The binder covers a surface of the bacterial phosphatase KdsC (3-deoxy-D-manno-octulosonate 8-phosphate phosphatase) that is formed by the two ends of the enzyme's chain. A proline-rich loop and a short helix near the N-terminus lie beside helices near the C-terminus, presenting a mixture of tryptophans, serines and positively charged arginines. The binder is a 91-residue helical minibinder. All the structures and binding outcomes described here come from computation, and none has been measured.

Target sequence: MLRPNPHWTPSLLRRARNIQGLICDIDGVMTDGGIVYDSAGAETKRFHVRDGHAIKLAGRHGLKLAIITGRTSTVTARRAEELGFDYLEQRALRKIEAFERIVAESGIPASSWAMIGDDVVDAPVMNRCGLAVAPGDAGLEIARHADWQTPSESGRGVVADVIRLVLSARGKWSEILAGYGIAPGARR

Starting binder sequence: SDDEVDVSGLSPEEKERLREIAEEMFANMIAYLDQGLLEAVRELNEEVIEEYPEFRDYLPRFYRLQLRVYDENLGKGSDEVIKAFLKEAFG

Computed backbone of the complex, before any changes:
Amino acid sequence: MLRPNPHWTPSLLRRARNIQGLICDIDGVMTDGGIVYDSAGAETKRFHVRDGHAIKLAGRHGLKLAIITGRTSTVTARRAEELGFDYLEQRALRKIEAFERIVAESGIPASSWAMIGDDVVDAPVMNRCGLAVAPGDAGLEIARHADWQTPSESGRGVVADVIRLVLSARGKWSEILAGYGIAPGARR
Amino acid sequence: SDDEVDVSGLSPEEKERLREIAEEMFANMIAYLDQGLLEAVRELNEEVIEEYPEFRDYLPRFYRLQLRVYDENLGKGSDEVIKAFLKEAFG
Repeated sequence: MLRPNPHWTPSLLRRARNIQGLICDIDGVMTDGGIVYDSAGAETKRFHVRDGHAIKLAGRHGLKLAIITGRTSTVTARRAEELGFDYLEQRALRKIEAFERIVAESGIPASSWAMIGDDVVDAPVMNRCGLAVAPGDAGLEIARHADWQTPSESGRGVVADVIRLVLSARGKWSEILAGYGIAPGARR
Repeated sequence: SDDEVDVSGLSPEEKERLREIAEEMFANMIAYLDQGLLEAVRELNEEVIEEYPEFRDYLPRFYRLQLRVYDENLGKGSDEVIKAFLKEAFG
């Protein structure tokens, strides 16, 4: 049984507490990075339902939600709409430029954004944001630019792990559990 | 009692500094407690006491008070729980 992350340092919690927005990549973060075509050449993507639930929770608790991806996909646009993402930047050849647009448009400073990145092209944004996160299976090169590496691997709940961290650090987790009829101390 | 604290002997500057330290400590502690990470709670307490030896007569008692306040306020958001602690510790 997977336990909550024992690697939440006080420094990580401080960073997470200041987060007002979350930036997700699609491929290699919300998906496992696989590129899948059907026989008609239409691209498909596999998203994890745990991420979907967590993203909706985050939005309800006031977190701004953004996608920055280098690819263009109607599948991504559909998922973003379905989950209520506030910002969608596709075909982002330089992700830092998309990030700067989101910062300007939202009014949320760069230091209050979390970025989940799986590849070195994400490093410029990760170096600018307030909380840099890499998936559990990320290579050492990108992992060393991260403040935290998730227990989950790409496409298997990475975004959910980050949202759990951010909402917990912001003190929302007891309220969330209470909304489901569960008190956090009742099982101790 | 081990969780009763009298801060009246501290200057206003010392009280504000201690309040900031204790508030951040409790915020982190709540995140851990909400996840059942009891060893992380213990380690946090030890680290904070070591980092601020000038408050060694206060921080262990605050830790125990924070544990009691958390248990008395299960299911509430951290802002409300921290406010309850601050009121009891500092008035």

In the starting model, the binder's first helix makes most of the contacts. Its E24 and N28 face the target's R14 and R17, its A31 and Y32 rest on the target's L13, and its D34 and Q35 reach the target's C-terminal helices. Each design below is built from, and compared with, the working design, meaning the best one up to that point.

## Design 1: position 34

With D to N at position 34, the binder is predicted to bind much more weakly. In the starting model, its D34 lies against the target's W173 and hydrogen bonds to S174. Asparagine has nearly the same shape but no charge, and it replaces an oxygen with a hydrogen-bond donor. That may spoil the bond to S174, although the mutant has no reliable bound model in which to check. The starting sequence remains the working design.

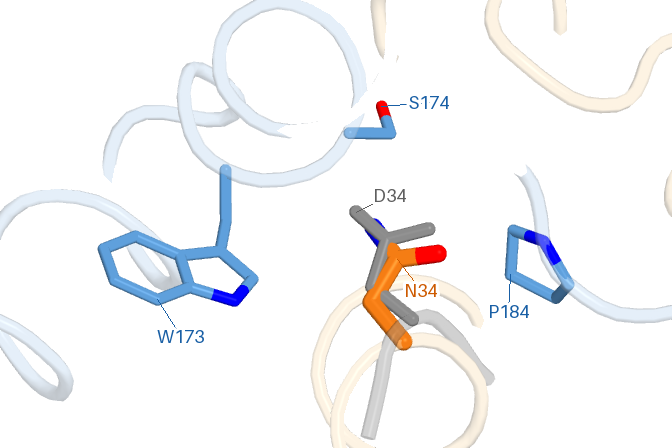
D to N at binder position 34 beside target W173, S174 and P184, with the old side chain in gray, the new one in orange and the target's residues in blue. Here and below, any dashes link polar atoms that lie close in one sampled model; the description keeps to bonds found in a majority of the models.

## Design 2: position 70

Computed binding goes down with Y to E at position 70, and the binder's placement becomes uncertain. Its Y70, in the third helix, only grazes the target's P184, so lost contacts explain little. The aromatic ring may help the binder's own helices pack together, a job poorly suited to a charged glutamate. The tyrosine stays.

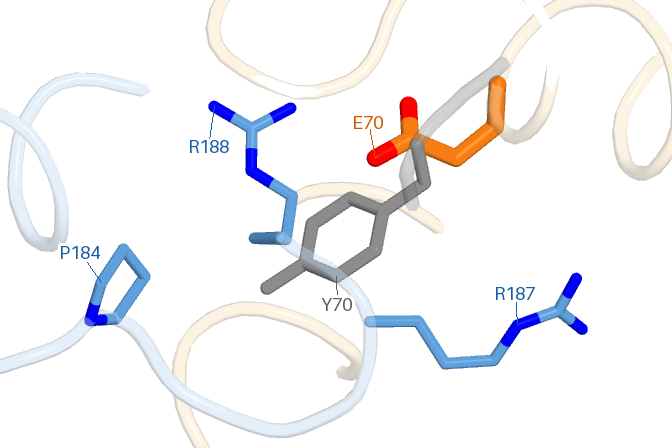
Y to E at binder position 70, with target P184, R187 and R188.

## Design 3: position 24

E to F at position 24 is computed to be strongly unfavorable. The binder's E24 forms a salt bridge with the target's R14, and phenylalanine puts a bulky, uncharged ring in place of that carboxylate. No convincing complex emerges, which suggests that this arginine-rich edge of the site needs its charged partner. The mutation is dropped.

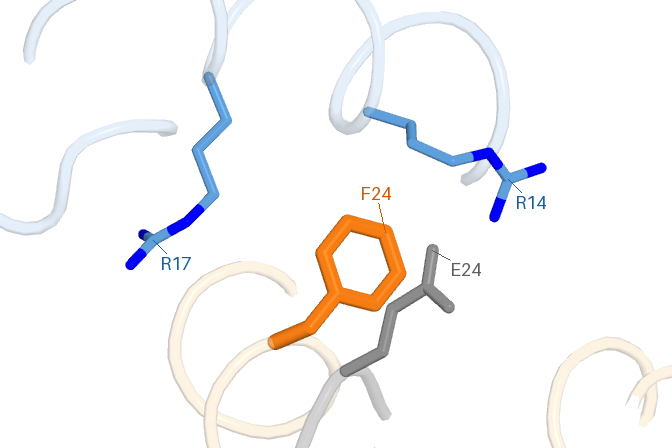
E to F at binder position 24, with target R14 and R17.

## Design 4: positions 37 and 78

Combining L to F at position 37 with S to N at position 78 gives a design that is predicted to bind more tightly. Position 37 sits in the loop after the binder's first helix, where leucine touched only the target's P4. Phenylalanine spreads along the target's N-terminal loop, contacting R3, P4, N5, P6 and W8. Aromatic rings pack well against proline and tryptophan, so the chemistry suits this patch. Nearby, the binder's L38 gains a contact with the target's L2, and its A40 with the target's N5.

In the binder's fourth helix, N78 does what serine did, resting on the target's G171 with a hydrogen bond between the two backbones. The new contacts point toward F37, but this design alone cannot separate the two mutations. Both enter the working design.

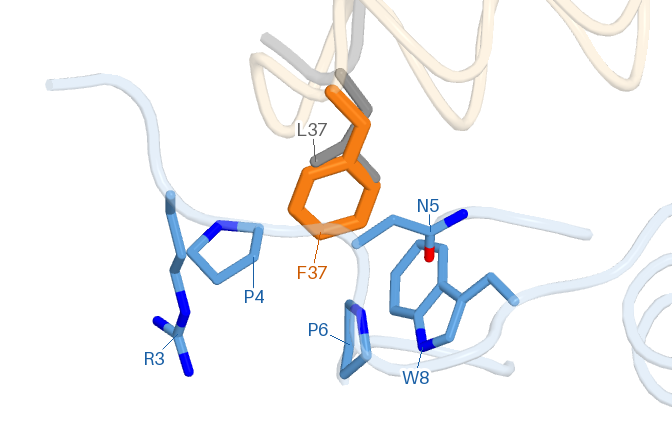
L to F at binder position 37, with target R3, P4, N5, P6 and W8.

## Design 5: position 37

F to L at position 37 sends computed binding sharply down. This restores the original leucine while keeping N78, so it isolates the value of the phenylalanine in the working design. Without the ring that lay along the target from R3 to W8, the binder has no dependable bound position. N78 appears unable to sustain the improvement by itself, and F37 is retained.

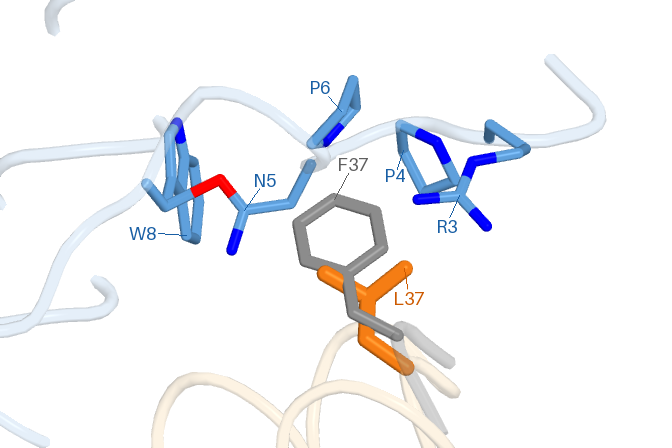
F to L at binder position 37, with target R3, P4, N5, P6 and W8.

## Design 6: positions 24 and 33

The pair E to Q at position 24 and L to V at position 33 is predicted to bind far more weakly, with no trustworthy model of the complex. In the working design, the binder's E24 forms salt bridges with both R14 and R17 of the target. Glutamine can hydrogen bond but cannot offset their charge. The binder's L33 just brushes the target's G185 and A186, though valine could also disturb the helix that carries it. Either mutation may be responsible, and neither is kept.

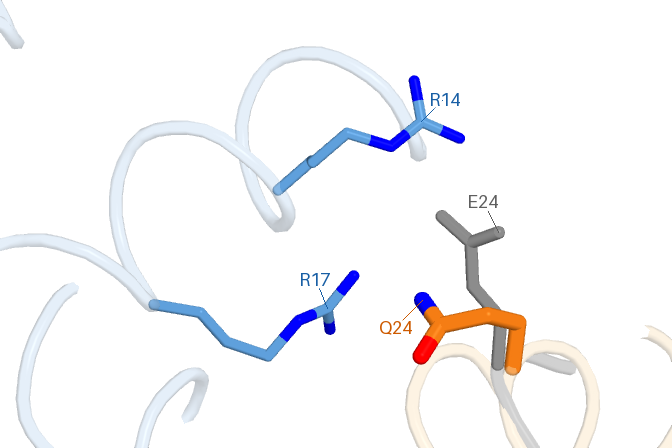
E to Q at binder position 24, laid onto the earlier design's pose, with target R14 and R17.

## Design 7: positions 34 and 35

Together, D to H at position 34 and Q to E at position 35 are computed to be highly unfavorable. The binder's D34 had contacted the target's W173 and S174, while its Q35 lay against W8 and R164 and hydrogen bonded to R164 and S168. Glutamate might seem a natural partner for arginine, but it gives up glutamine's hydrogen-bond donor and brings a charge next to a tryptophan. Histidine also adds bulk at 34. The binder cannot be placed with confidence, so these explanations remain guesses, and the working design is unchanged.

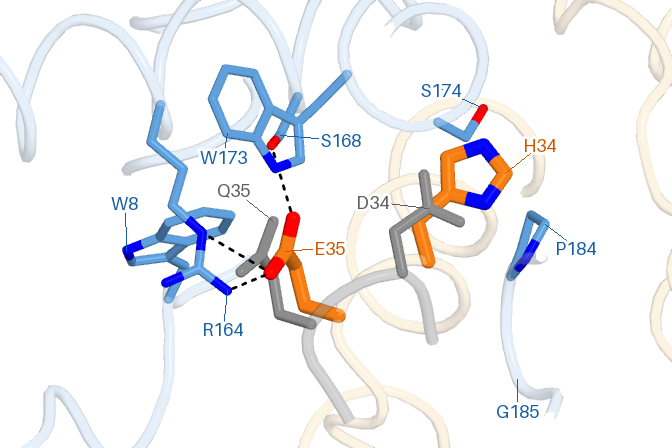
D to H at binder position 34 and Q to E at position 35, with target W8, R164, S168, W173 and S174.

## Design 8: positions 24 and 36

Computed binding falls steeply when E to K at position 24 accompanies G to L at position 36. Lysine sets a positive charge opposite the target's R14 and R17, probably turning attraction into repulsion. The binder's G36 has only a faint contact with the target's R3, but it lies just past the first helix, where glycine often permits a turn that other residues find difficult. The bound arrangement is now unresolved, and either change could account for it. Both are discarded.

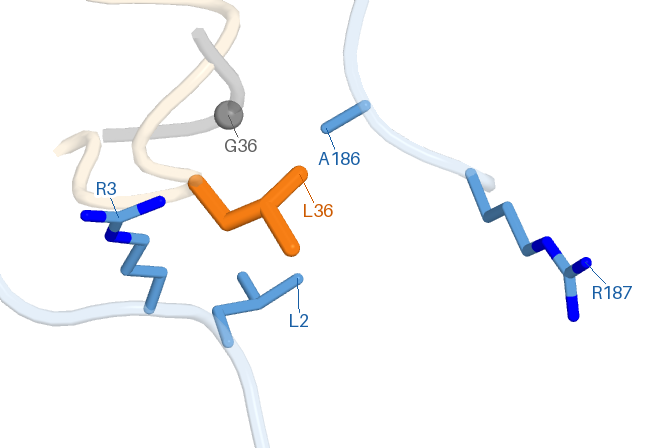
G to L at binder position 36, laid onto the earlier design's pose, with target L2, R3, A186 and R187.

## Design 9: position 33

L to A at position 33 is predicted to weaken binding greatly, leaving no well-defined complex. The binder's L33 scarcely reaches the target's G185 and A186, so the interface does not explain a loss this large. The leucine may instead brace the first helix against the rest of the binder, where alanine would leave a gap. L33 remains in place.

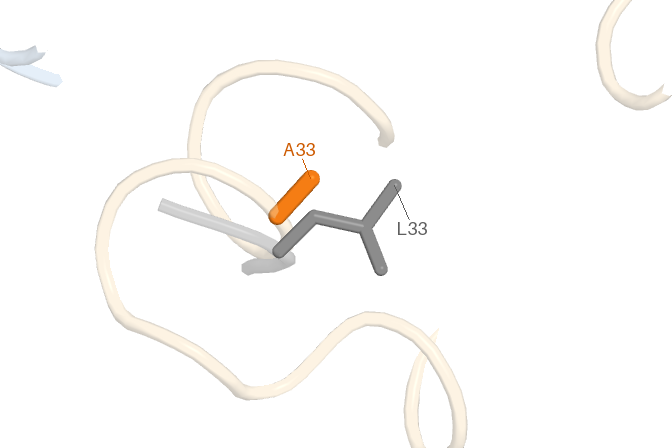
L to A at binder position 33, with no target residue close enough to be drawn.

## Design 10: positions 28 and 34

A design carrying N to H at position 28 and D to M at position 34 is predicted to bind much more weakly. The binder's N28 had rested on the target's P10 and L13 while hydrogen bonding to R17, and a histidine ring may fit that space poorly. At 34, long, flexible methionine replaces a compact residue beside the target's W173 and S174. There is no credible bound structure, and the two effects cannot be told apart. Neither mutation is carried forward.

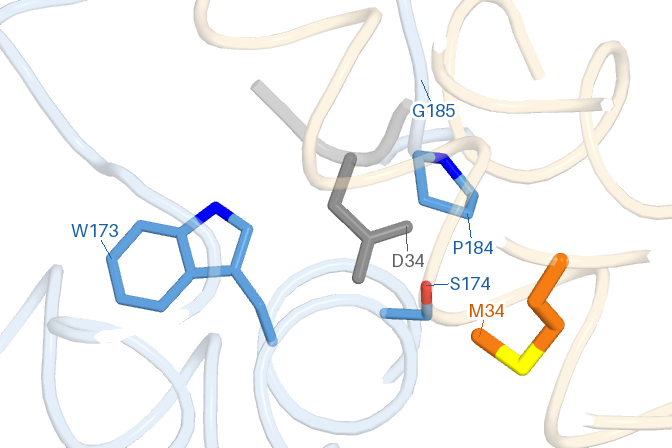
D to M at binder position 34, laid onto the earlier design's pose, with target W173, S174, P184 and G185.

## Design 11: position 35

For Q to A at position 35, computed binding goes down by a wide margin and the binder's position is left in doubt. Its Q35 spans the two parts of the site, touching the target's W8 on one side and R164 and S168 on the other. Alanine has neither the reach nor the side-chain hydrogen bonds to do this, which probably explains the loss. The working design keeps its glutamine.

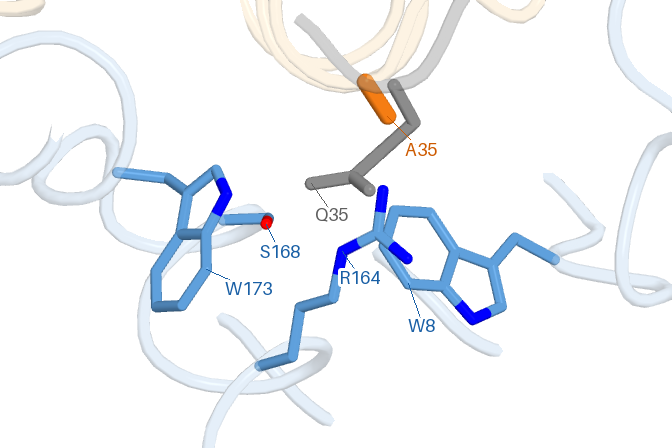
Q to A at binder position 35, with target W8, R164, S168 and W173.

## Design 12: position 75

G to R at position 75 is computed to be very unfavorable, and it yields no reliable placement on the target. The binder's G75 lies in a loop that skims the target's S174, E175, A178 and P184. Although arginine could in principle pair with E175, there may be too little room for it, or the loop may need glycine's backbone freedom. The mutation is set aside.

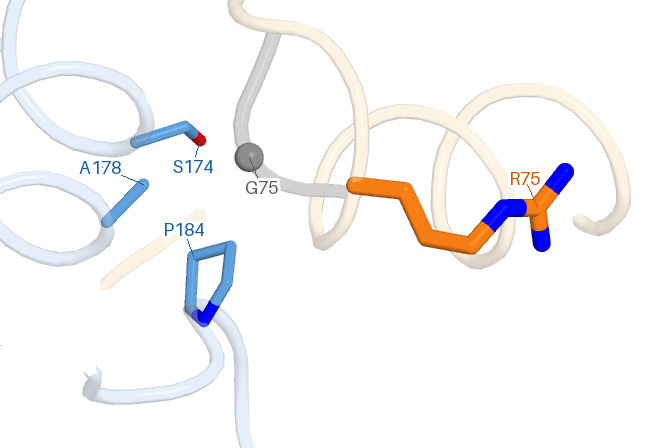
G to R at binder position 75, laid onto the earlier design's pose, with target S174, A178 and P184.

## Design 13: position 35

Computed binding goes up with Q to H at position 35. Histidine preserves the packing against the target's W8 and R164 and the hydrogen bond to S168, and it also reaches W173. The hydrogen bond to R164 is absent from this model. A flat, polar ring seems well matched to a spot bordered by tryptophans and a serine, since it can both pack and hydrogen bond, which the alanine of design 11 could hardly do. H35 joins F37 and N78 in the working design.

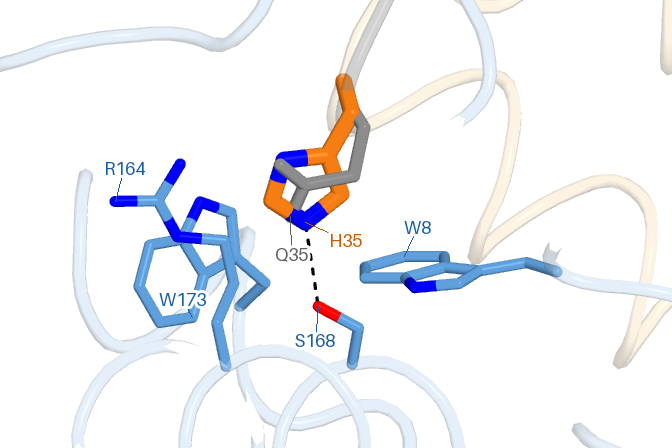
Q to H at binder position 35, with target W8, R164, S168 and W173.

## Design 14: position 28

After N to D at position 28, the binder is predicted to bind more weakly. The aspartate still touches the target's L13 and turns the hydrogen bond with R17 into a salt bridge. However, the contact with the target's P10 disappears, as does the salt bridge between the binder's E24 and R17. The two acidic residues, a helical turn apart, appear to compete for the same arginine, so a new salt bridge need not be a net gain. The neutral N28 is kept.

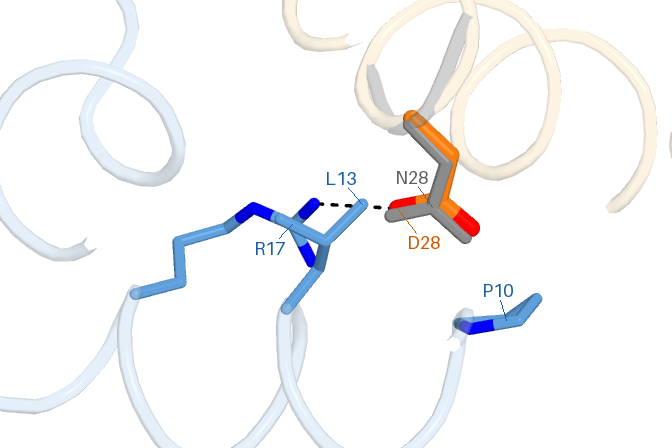
N to D at binder position 28, with target P10, L13 and R17.

## Design 15: position 70

Y to T at position 70 brings a large drop in computed binding and leaves the complex poorly determined. As in design 2, the marginal contact between the binder's Y70 and the target's P184 offers little explanation. Both a charged and a small neutral replacement fare badly, which is consistent with a structural role for the large ring. The working design retains Y70.

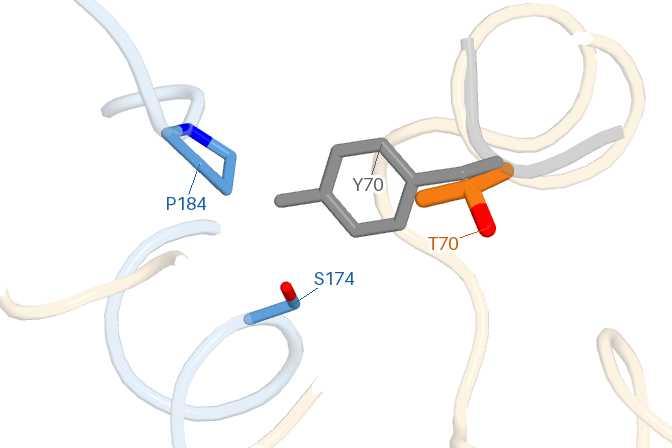
Y to T at binder position 70, laid onto the earlier design's pose, with target S174 and P184.

## Design 16: positions 24 and 37

E to K at position 24 together with F to W at position 37 is computed to be strongly unfavorable, with no settled binding geometry. Lysine again removes the salt bridges to the target's R14 and R17. Tryptophan is aromatic but may be too large for the place phenylalanine occupies along the target's N-terminal loop. Because every other design that replaces E24 also fares badly, this one says little about tryptophan itself. Both mutations are left behind.

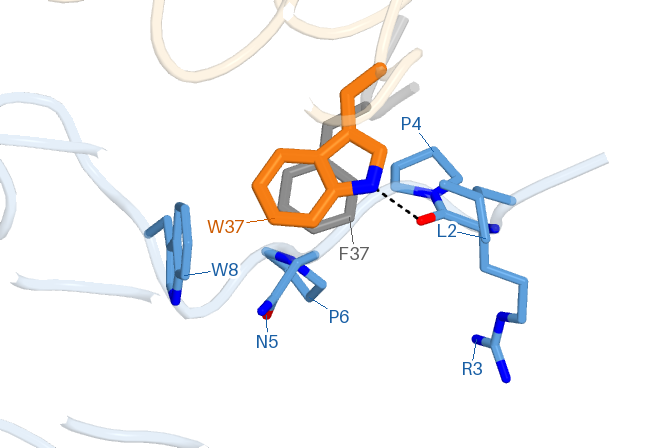
F to W at binder position 37, with target L2, R3, P4, N5, P6 and W8.

## Design 17: positions 31 and 34

With A to V at position 31 and D to V at position 34, the binder is predicted to bind more tightly. Its V31 keeps alanine's contacts with the target's L13 and S168 and extends to W8. Its V34 still lies against the target's W173 and S174, loses aspartate's hydrogen bond to the S174 backbone, and gains packing on P184 and a backbone-to-backbone hydrogen bond with G185. Elsewhere, the binder's A40 leaves the target's N5, and its N78 loses the hydrogen bond to G171.

Position 34 therefore does not require a negative charge, at least alongside V31. Compact nonpolar packing may compensate for the lost hydrogen bond in a way that asparagine does not. Neither valine appears alone, so the gain belongs to the pair, and both are carried forward.

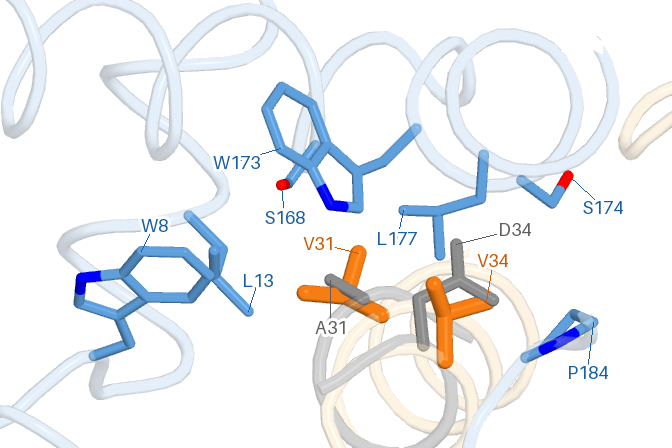
A to V at binder position 31 and D to V at position 34, with target W8, L13, S168, W173, S174, L177 and P184.

## The resulting binder

Design 17 is the best overall. It differs from the start by V31, V34, H35, F37 and N78, has a confidently modelled interface, and is predicted to bind far more tightly than the starting binder.

Final binder sequence: SDDEVDVSGLSPEEKERLREIAEEMFANMIVYLVHGFLEAVRELNEEVIEEYPEFRDYLPRFYRLQLRVYDENLGKGNDEVIKAFLKEAFG

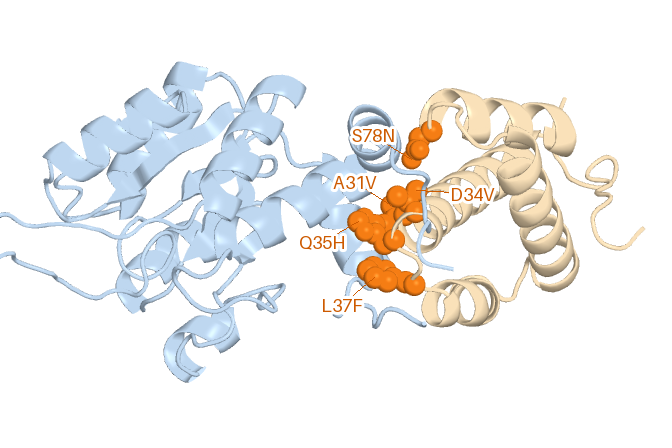
The whole final complex, with the target in pale blue, the binder in pale orange and the side chains that differ from the start as orange spheres.

## What the target favors

The predictions favor an interface carried by the binder's first helix and the loop after it. At one end, the target's R14 and R17 are best met by a negative glutamate at 24, with a neutral asparagine at 28 hydrogen bonding to R17. In the middle, the preferred combination is valines at 31 and 34 against the target's W8, L13, W173 and P184, and a polar histidine ring at 35 that packs on the tryptophans and, in the final model, hydrogen bonds to R164 and S168. The binder's Y32, never varied, packs on the target's W8 and L13 and hydrogen bonds to the W8 backbone. At the other end, the target's proline-rich loop favors phenylalanine at 37, with the binder's L38 resting on the target's L2. N78 has no demonstrated benefit of its own.

The predictions argue against removing the charge at 24, adding a competing acid at 28, using asparagine at 34, shrinking 35 to alanine or returning 37 to leucine. They also favor leaving the binder's L33, Y70 and G75 alone: these residues make little contact with the target, yet every design that replaces one is predicted to bind more weakly.